Q: The target is serine acetyltransferase from Gammaproteobacteria.

Target sequence: MSIRYFKDDLAFSAQTNRSIILLKHALVSHTIHLTFLFRAGQSLCKIPYLGVVARIIIEYLIRVIYSSDISCRAKIGPGLSIVHGHDIVIGADVVIGRNTKIFNGVTFGNKDISQTSFGNQPTVGDGCIFCTGAKVLGPVKIGNNVIVGANSVLLQDCDDHDIVAGVPAKFIKKSKL

Starting minibinder: GEEEMERDAYLIASLGAGDPENALAVADHMYAPDEEGESEEEARRRRERMRRMALAAIRRQQQ

The two are predicted to dock like this:
Amino acid sequence: MSIRYFKDDLAFSAQTNRSIILLKHALVSHTIHLTFLFRAGQSLCKIPYLGVVARIIIEYLIRVIYSSDISCRAKIGPGLSIVHGHDIVIGADVVIGRNTKIFNGVTFGNKDISQTSFGNQPTVGDGCIFCTGAKVLGPVKIGNNVIVGANSVLLQDCDDHDIVAGVPAKFIKKSKL
Amino acid sequence: GEEEMERDAYLIASLGAGDPENALAVADHMYAPDEEGESEEEARRRRERMRRMALAAIRRQQQ
Repeated sequence: MSIRYFKDDLAFSAQTNRSIILLKHALVSHTIHLTFLFRAGQSLCKIPYLGVVARIIIEYLIRVIYSSDISCRAKIGPGLSIVHGHDIVIGADVVIGRNTKIFNGVTFGNKDISQTSFGNQPTVGDGCIFCTGAKVLGPVKIGNNVIVGANSVLLQDCDDHDIVAGVPAKFIKKSKL
Repeated sequence: GEEEMERDAYLIASLGAGDPENALAVADHMYAPDEEGESEEEARRRRERMRRMALAAIRRQQQ
């Protein structure tokens, strides 16, 4: 939950550790800039007294620039890769592991909007892919290496290596991972 | 086999809602690890073939 994770985010997004390619991605990729802003917000929150103000400003910038409501309080492991960085919603109580790929239009939030975020948002393992428009709602537990198909609404737990899709999302098959 | 890979190509295209970047990410995820007994070169060729088949499936669905 610190700016140090950004190096892993950049490497995972670029699919390489080669410095010249990493530099090019860091300079020109809009989704890498979004990820940097998120990681900066998490690190700045650690400043006493002014950290809350910095977080609010950064979350506001993410909302204005990328049309996305991403809470810097969410716990997201290293290797975050955002593709088509707009219309993303990530609640404050969301937990996501390492090496996660998130496409545009993905939501992680409450199933019941009348509830507070605490204890009512998803927990996700490592290596998952959330395709365009997928909605993951409620206190569901999602394992490692799960694929959630585009425009799906996932309301129940998933085991490792599951591929799920649909409204509501259902098991389709296991990936070969 | 070959029939399974073709079915998977259409599934991958559907999981990505016809978007090539979604489809390639899904394809890489489904076929990234080596199967037991495969060399790295064989696994790379299988993965590249799956990528091509998924893109081809997208194009056929748009015709």

A: All structures and outcomes here are computational predictions, not laboratory measurements.

Q: The first round is Leu15Asn, in the binder's first helix. How does it fare?

A: It scores far below the starting design, which remains the incumbent. Leu15 rests against the target's Gly149 and Ile163, and its backbone hydrogen-bonds to that of Ala150. With asparagine, the binder cannot be placed reliably. A polar amide is probably a poor replacement for leucine on this nonpolar patch.

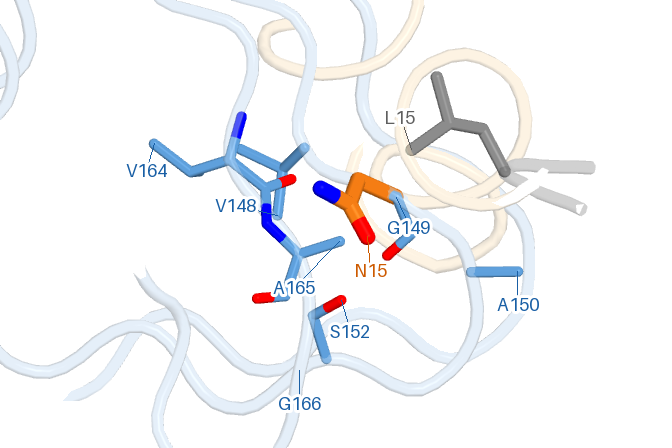
Leu15Asn overlaid on the incumbent's pose, with the old side chain gray, the new one orange, and target residues including Gly149 and Ala150 blue. These views use one predicted model apiece and draw its polar contacts as dashes; a bond that most other predictions lack is treated as absent in the text.

Q: What about Ala32Val, in the loop after the second helix?

A: It underperforms in silico. Ala32 lies against the target's Leu177, while the valine variant has no dependable placement. The branched side chain may be too bulky where a methyl group fits.

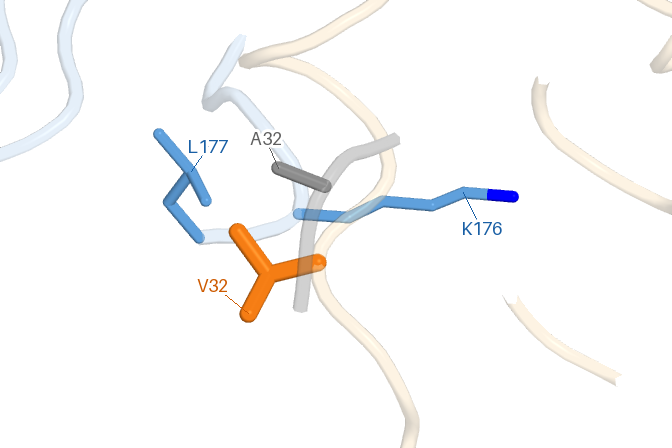
Ala32Val overlaid on the incumbent's pose, beside target Lys176 and Leu177.

Q: And Gly16Tyr, in the first helix?

A: That comes out far behind in the prediction. Gly16 only grazes the target's Ala150, and with tyrosine the arrangement of the complex becomes uncertain. There may be no room for a ring so near the spot where the two backbones meet.

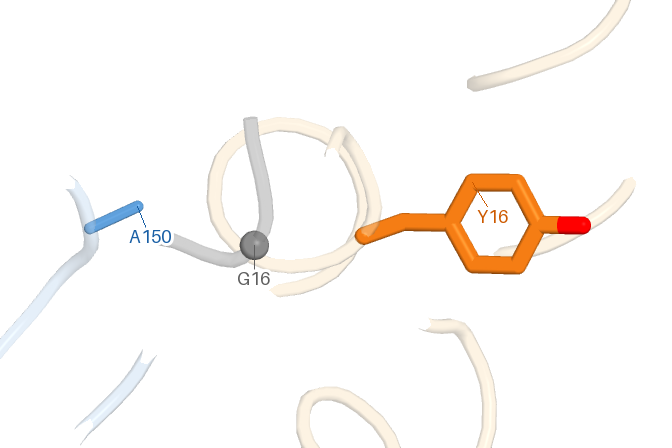
Gly16Tyr superimposed on the incumbent's pose, next to target Ala150.

Q: How does Glu21Val do, in the second helix?

A: It underperforms by a wide margin in silico. Glu21 hydrogen-bonds to the target's His84, which valine's side chain cannot do, and the variant finds no convincing position. Losing that polar partner is a plausible cause.

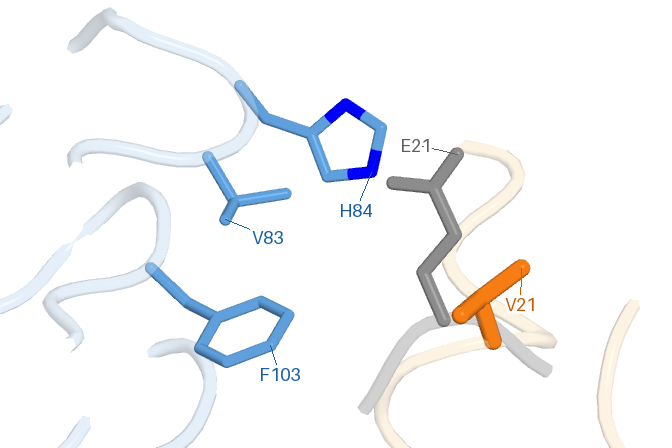
Glu21Val with target Val83, His84 and Phe103.

Q: What does Glu21Ser do at the same position?

A: It scores about level with the incumbent, so glutamate stays. Serine's hydroxyl keeps the hydrogen bond to the target's His84. Set beside valine, this suggests that hydrogen bonding matters more here than charge or length.

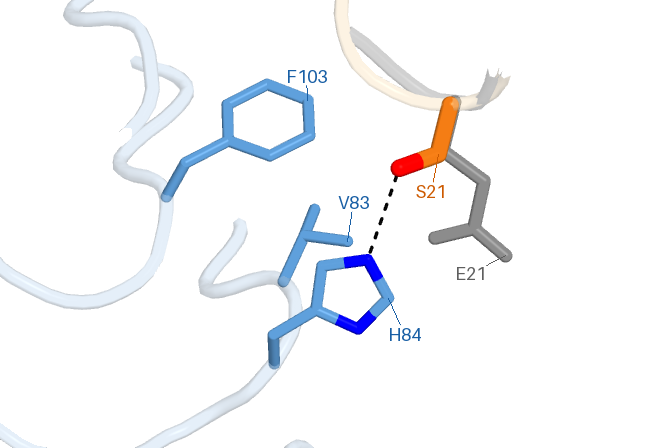
Glu21Ser with target Val83, His84 and Phe103.

Q: What happens with His29Lys, further along the second helix?

A: It comes out far ahead in the prediction and becomes the incumbent. Histidine sits against the target's Ile129, Asn145, Ile147 and Leu177. Lysine gives up Leu177 but keeps both isoleucines, and it hydrogen-bonds to Asn145 and the backbone of Gly127. Its flexible carbon chain seems to suit the hydrophobic surface while carrying an amino group to the polar atoms at the edge.

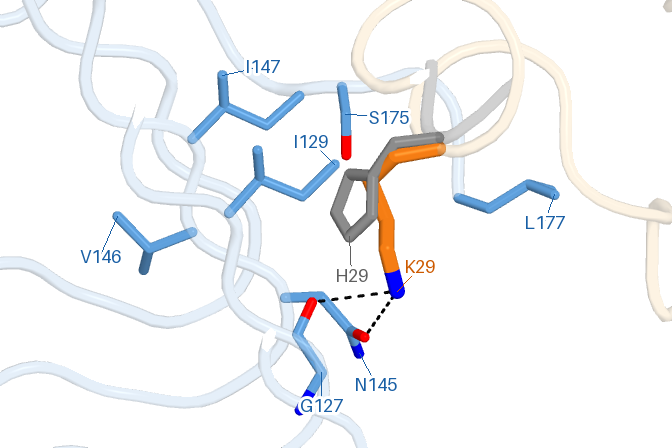
His29Lys among target residues including Gly127, Ile129, Asn145 and Ile147.

Q: With Lys29 carried forward, how does Leu11Phe fare in the first helix?

A: It scores far below the incumbent. Leu11 contacts the target's Ile172 and Lys173. Phenylalanine keeps both and reaches Ile163 too, but the binder's Glu21 loses its hydrogen bond to target His84. The larger ring may shift the whole binder, so an added contact need not mean a better fit.

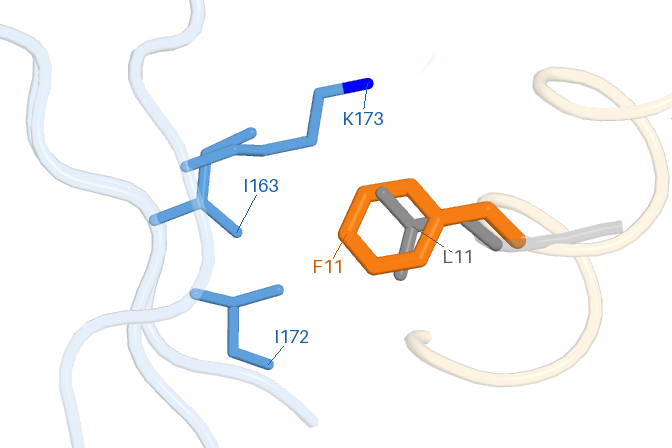
Leu11Phe with target Ile163, Ile172 and Lys173.

Q: And Asn22Leu, in the second helix?

A: This substitution comes out behind in the prediction. Asn22 nestles against the target's Phe103 and Cys131 and hydrogen-bonds to both the backbone and side chain of Thr132. Leucine preserves only the packing. Elsewhere, the binder's Asp19 replaces Glu21 as partner to target His84, and Glu21 meets target Val83. Those changes apparently do not make up for the missing amide.

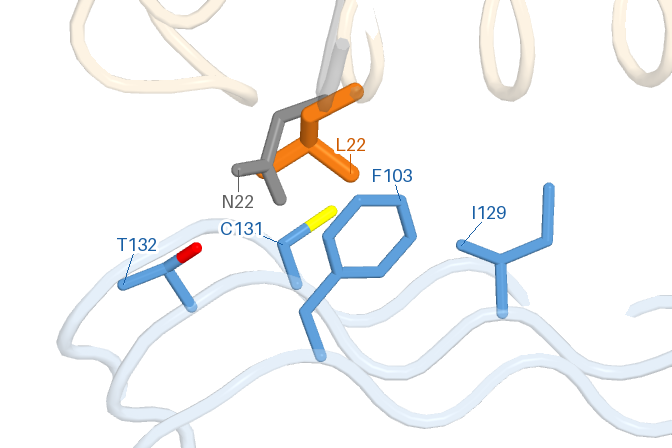
Asn22Leu with target Phe103, Ile129, Cys131 and Thr132.

Q: What comes of Glu4Trp, near the start of the first helix?

A: It underperforms the incumbent in silico. Glu4, salt-bridged to the target's Lys176 in the starting design, only brushes Lys173 and Lys176 in the incumbent. Tryptophan makes no consistent contact, although the binder's Glu21 picks up target Val83. A negative charge near these lysines may help even without close pairing.

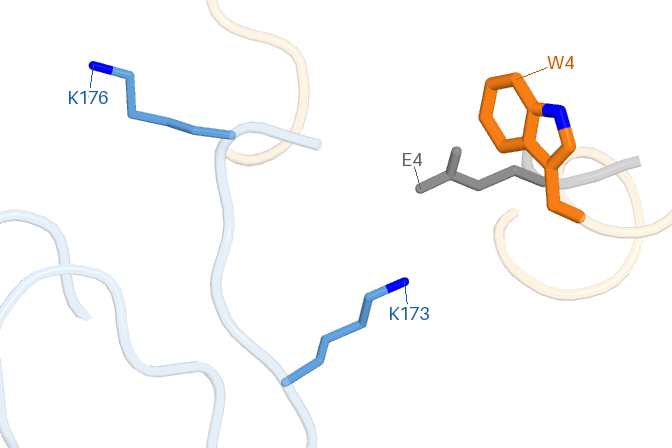
Glu4Trp with target Lys173 and Lys176.

Q: How does Asn22Glu compare?

A: It scores far lower than the incumbent. Asparagine's hydrogen bonds to the target's Thr132 give way to a complex with no well-defined arrangement. Glutamate is longer, and its carboxylate cannot donate a hydrogen bond. Burying a charge beside target Phe103 is probably costly too.

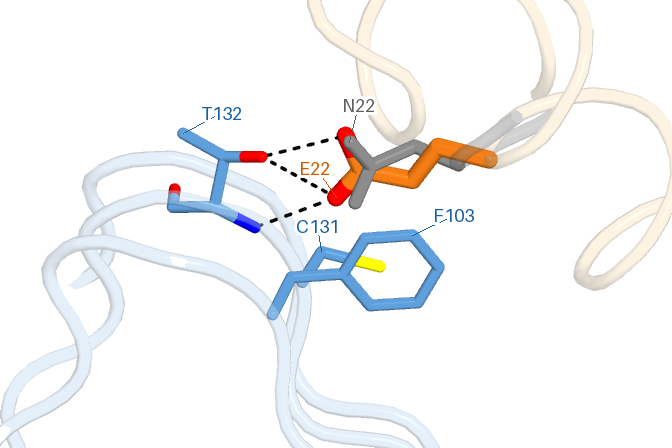
Asn22Glu with target Phe103, Cys131 and Thr132.

Q: What about Leu15Arg, back in the first helix?

A: The prediction puts it far behind. Leucine's fit against the target's Gly149 and Ile163 is replaced by an uncertain placement. As with asparagine, the patch appears to reject a polar group, here one that is also large and charged.

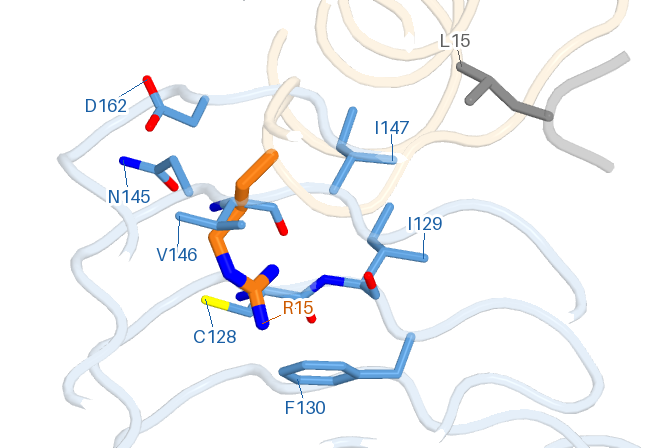
Leu15Arg overlaid on the incumbent's pose, with target residues including Ile129, Asn145 and Ile147.

Q: And Leu15Pro?

A: It underperforms heavily in silico, again without a trustworthy pose. Proline lacks leucine's reach toward the target's Ile163 and tends to bend helices, which could disturb the backbone hydrogen bond to target Ala150. Being nonpolar does not seem to be enough here.

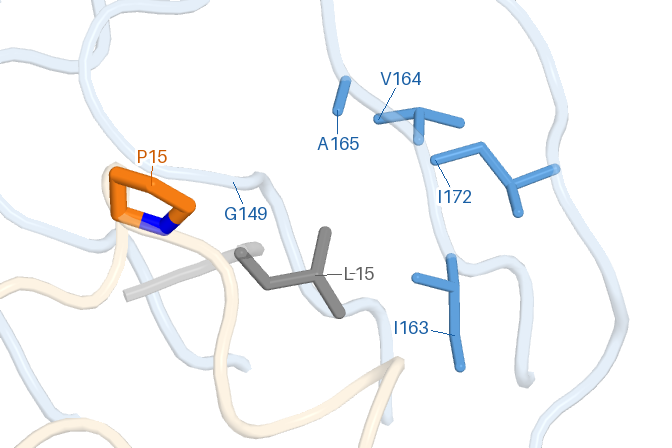
Leu15Pro superimposed on the incumbent's pose, with target residues including Gly149, Ile163 and Ile172.

Q: Where does Asn22Arg land?

A: It scores far below the incumbent. Where asparagine fits against the target's Phe103, Cys131 and Thr132, arginine leaves the binder's position unresolved. Both charges fare very poorly and neutral leucine less so, which suggests a site that prefers a compact, uncharged side chain able to hydrogen-bond.

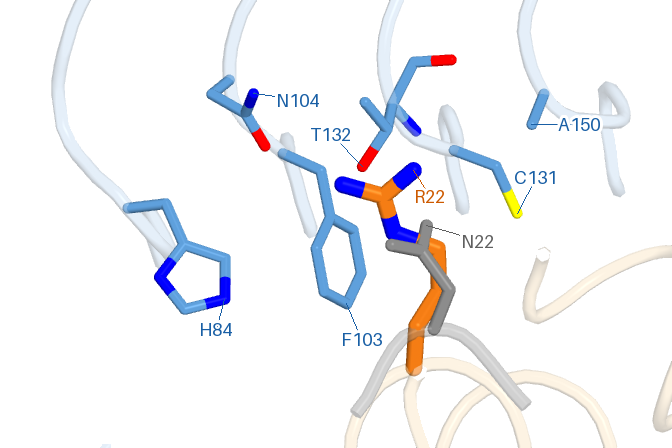
Asn22Arg overlaid on the incumbent's pose, with target residues including Phe103, Cys131 and Thr132.

Q: How does the round with Asp8Leu go, in the first helix?

A: The variant comes out far behind in the prediction. Asp8 forms a salt bridge with the target's Lys173, whereas leucine hardly reaches that residue. The lost charge pairing is the likely cost.

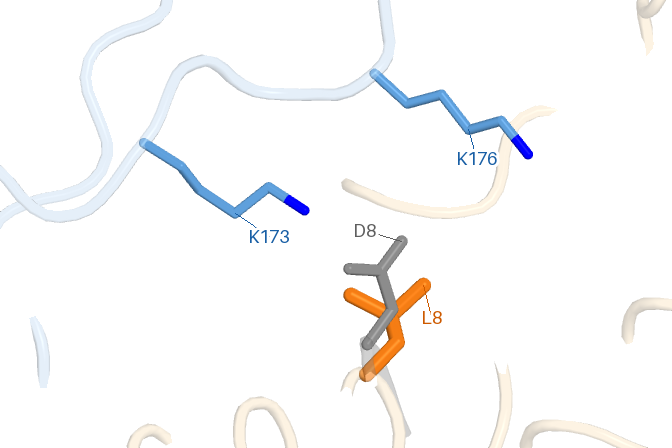
Asp8Leu with target Lys173 and Lys176.

Q: What does Asp34Pro do, in the loop after the second helix?

A: It outperforms the incumbent in silico and is carried forward with Lys29. Neither aspartate nor proline holds a lasting contact with the target. Elsewhere, the binder's Asp19 gains a hydrogen bond to target His84, and its Glu21 settles against target Val83 and His84. Proline may help indirectly by stiffening the loop, though the contacts do not establish that.

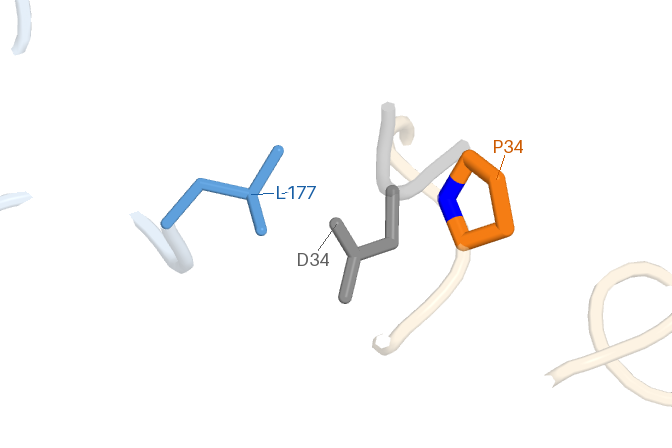
Asp34Pro with target Leu177.

Q: And Pro33Gln, at the neighboring position?

A: It scores above the incumbent and takes its place, keeping Lys29 and Pro34. Glutamine leans on the target's Leu177, as proline does. Meanwhile, the binder's Asp19 and Glu21 lose their new contacts with target His84, and its Tyr31 no longer rests on target Lys176. These contacts do not explain the gain.

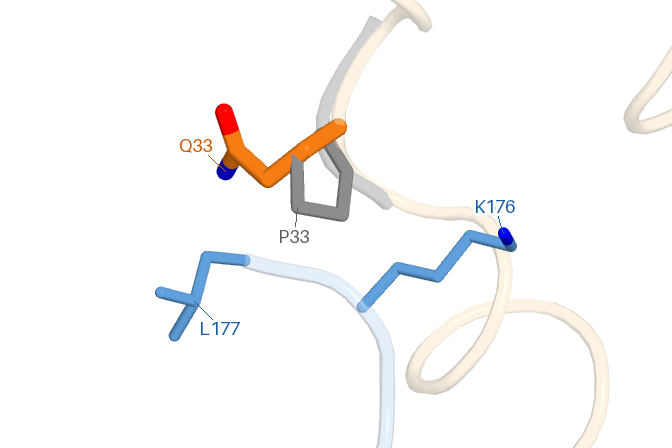
Pro33Gln with target Lys176 and Leu177.

Q: How does Asp8Tyr fare, in the first helix?

A: In silico it underperforms by a large margin. Tyrosine trades the salt bridge with the target's Lys173 for packing against Lys173 and Leu177, and the binder's Gln33 loses its own contact with that leucine. Together with Asp8Leu, this suggests that neutral bulk cannot replace the negative charge.

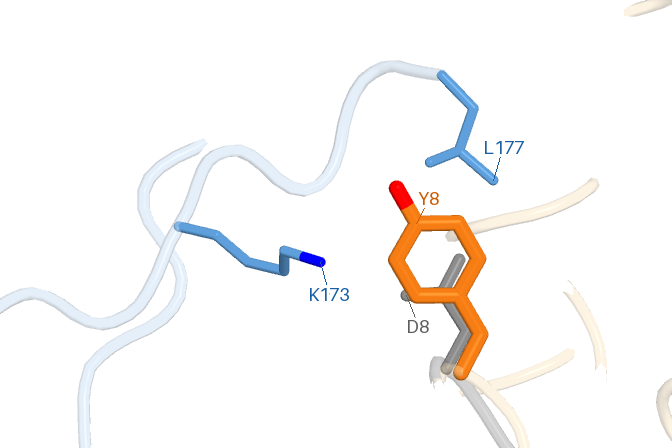
Asp8Tyr with target Lys173 and Leu177.

Q: Which design is best overall?

A: The one carrying His29Lys+Pro33Gln+Asp34Pro. It scores far above the starting design, and its interface is predicted with confidence.

Its sequence: GEEEMERDAYLIASLGAGDPENALAVADKMYAQPEEGESEEEARRRRERMRRMALAAIRRQQQ

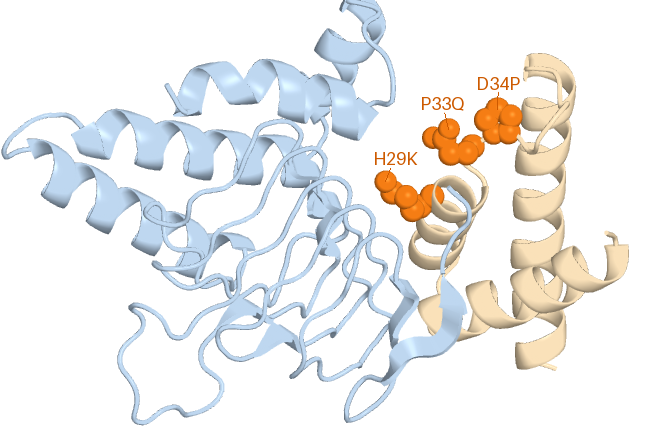
The whole final complex, with the target pale blue, the binder pale orange, and side chains that differ from the start as orange spheres.

Q: What does this target want from a binder?

A: On the binder's first helix, the predictions favor acidic side chains facing the target's lysines: Asp8 for Lys173 and, less critically, Glu4 for Lys176. They favor leucine at position 11, against target Ile172 and Lys173, and at position 15, against target Gly149 and Ile163, where the backbone also bonds to Ala150.

On the second helix, they favor the small, neutral amide of Asn22 for target Thr132. Lys29 gives the largest gain, lying across the target's Ile129 and Ile147 and hydrogen-bonding to Gly127 and Asn145. The binder's Ala25, Val26 and Met30 add nonpolar packing, though no round varies them. Position 21 accepts glutamate or serine, but its hydrogen bond to target His84 is not among the final interface's main contacts. In the binder's loop, Gln33 beside target Leu177 and Pro34 are preferred, for reasons that remain unclear.

The predictions disfavor added bulk at binder positions 11, 16 and 32, polar residues or proline at 15, valine at 21, a charged or purely hydrophobic side chain at 22, and trading the acids at 4 and 8 for hydrophobic or aromatic groups.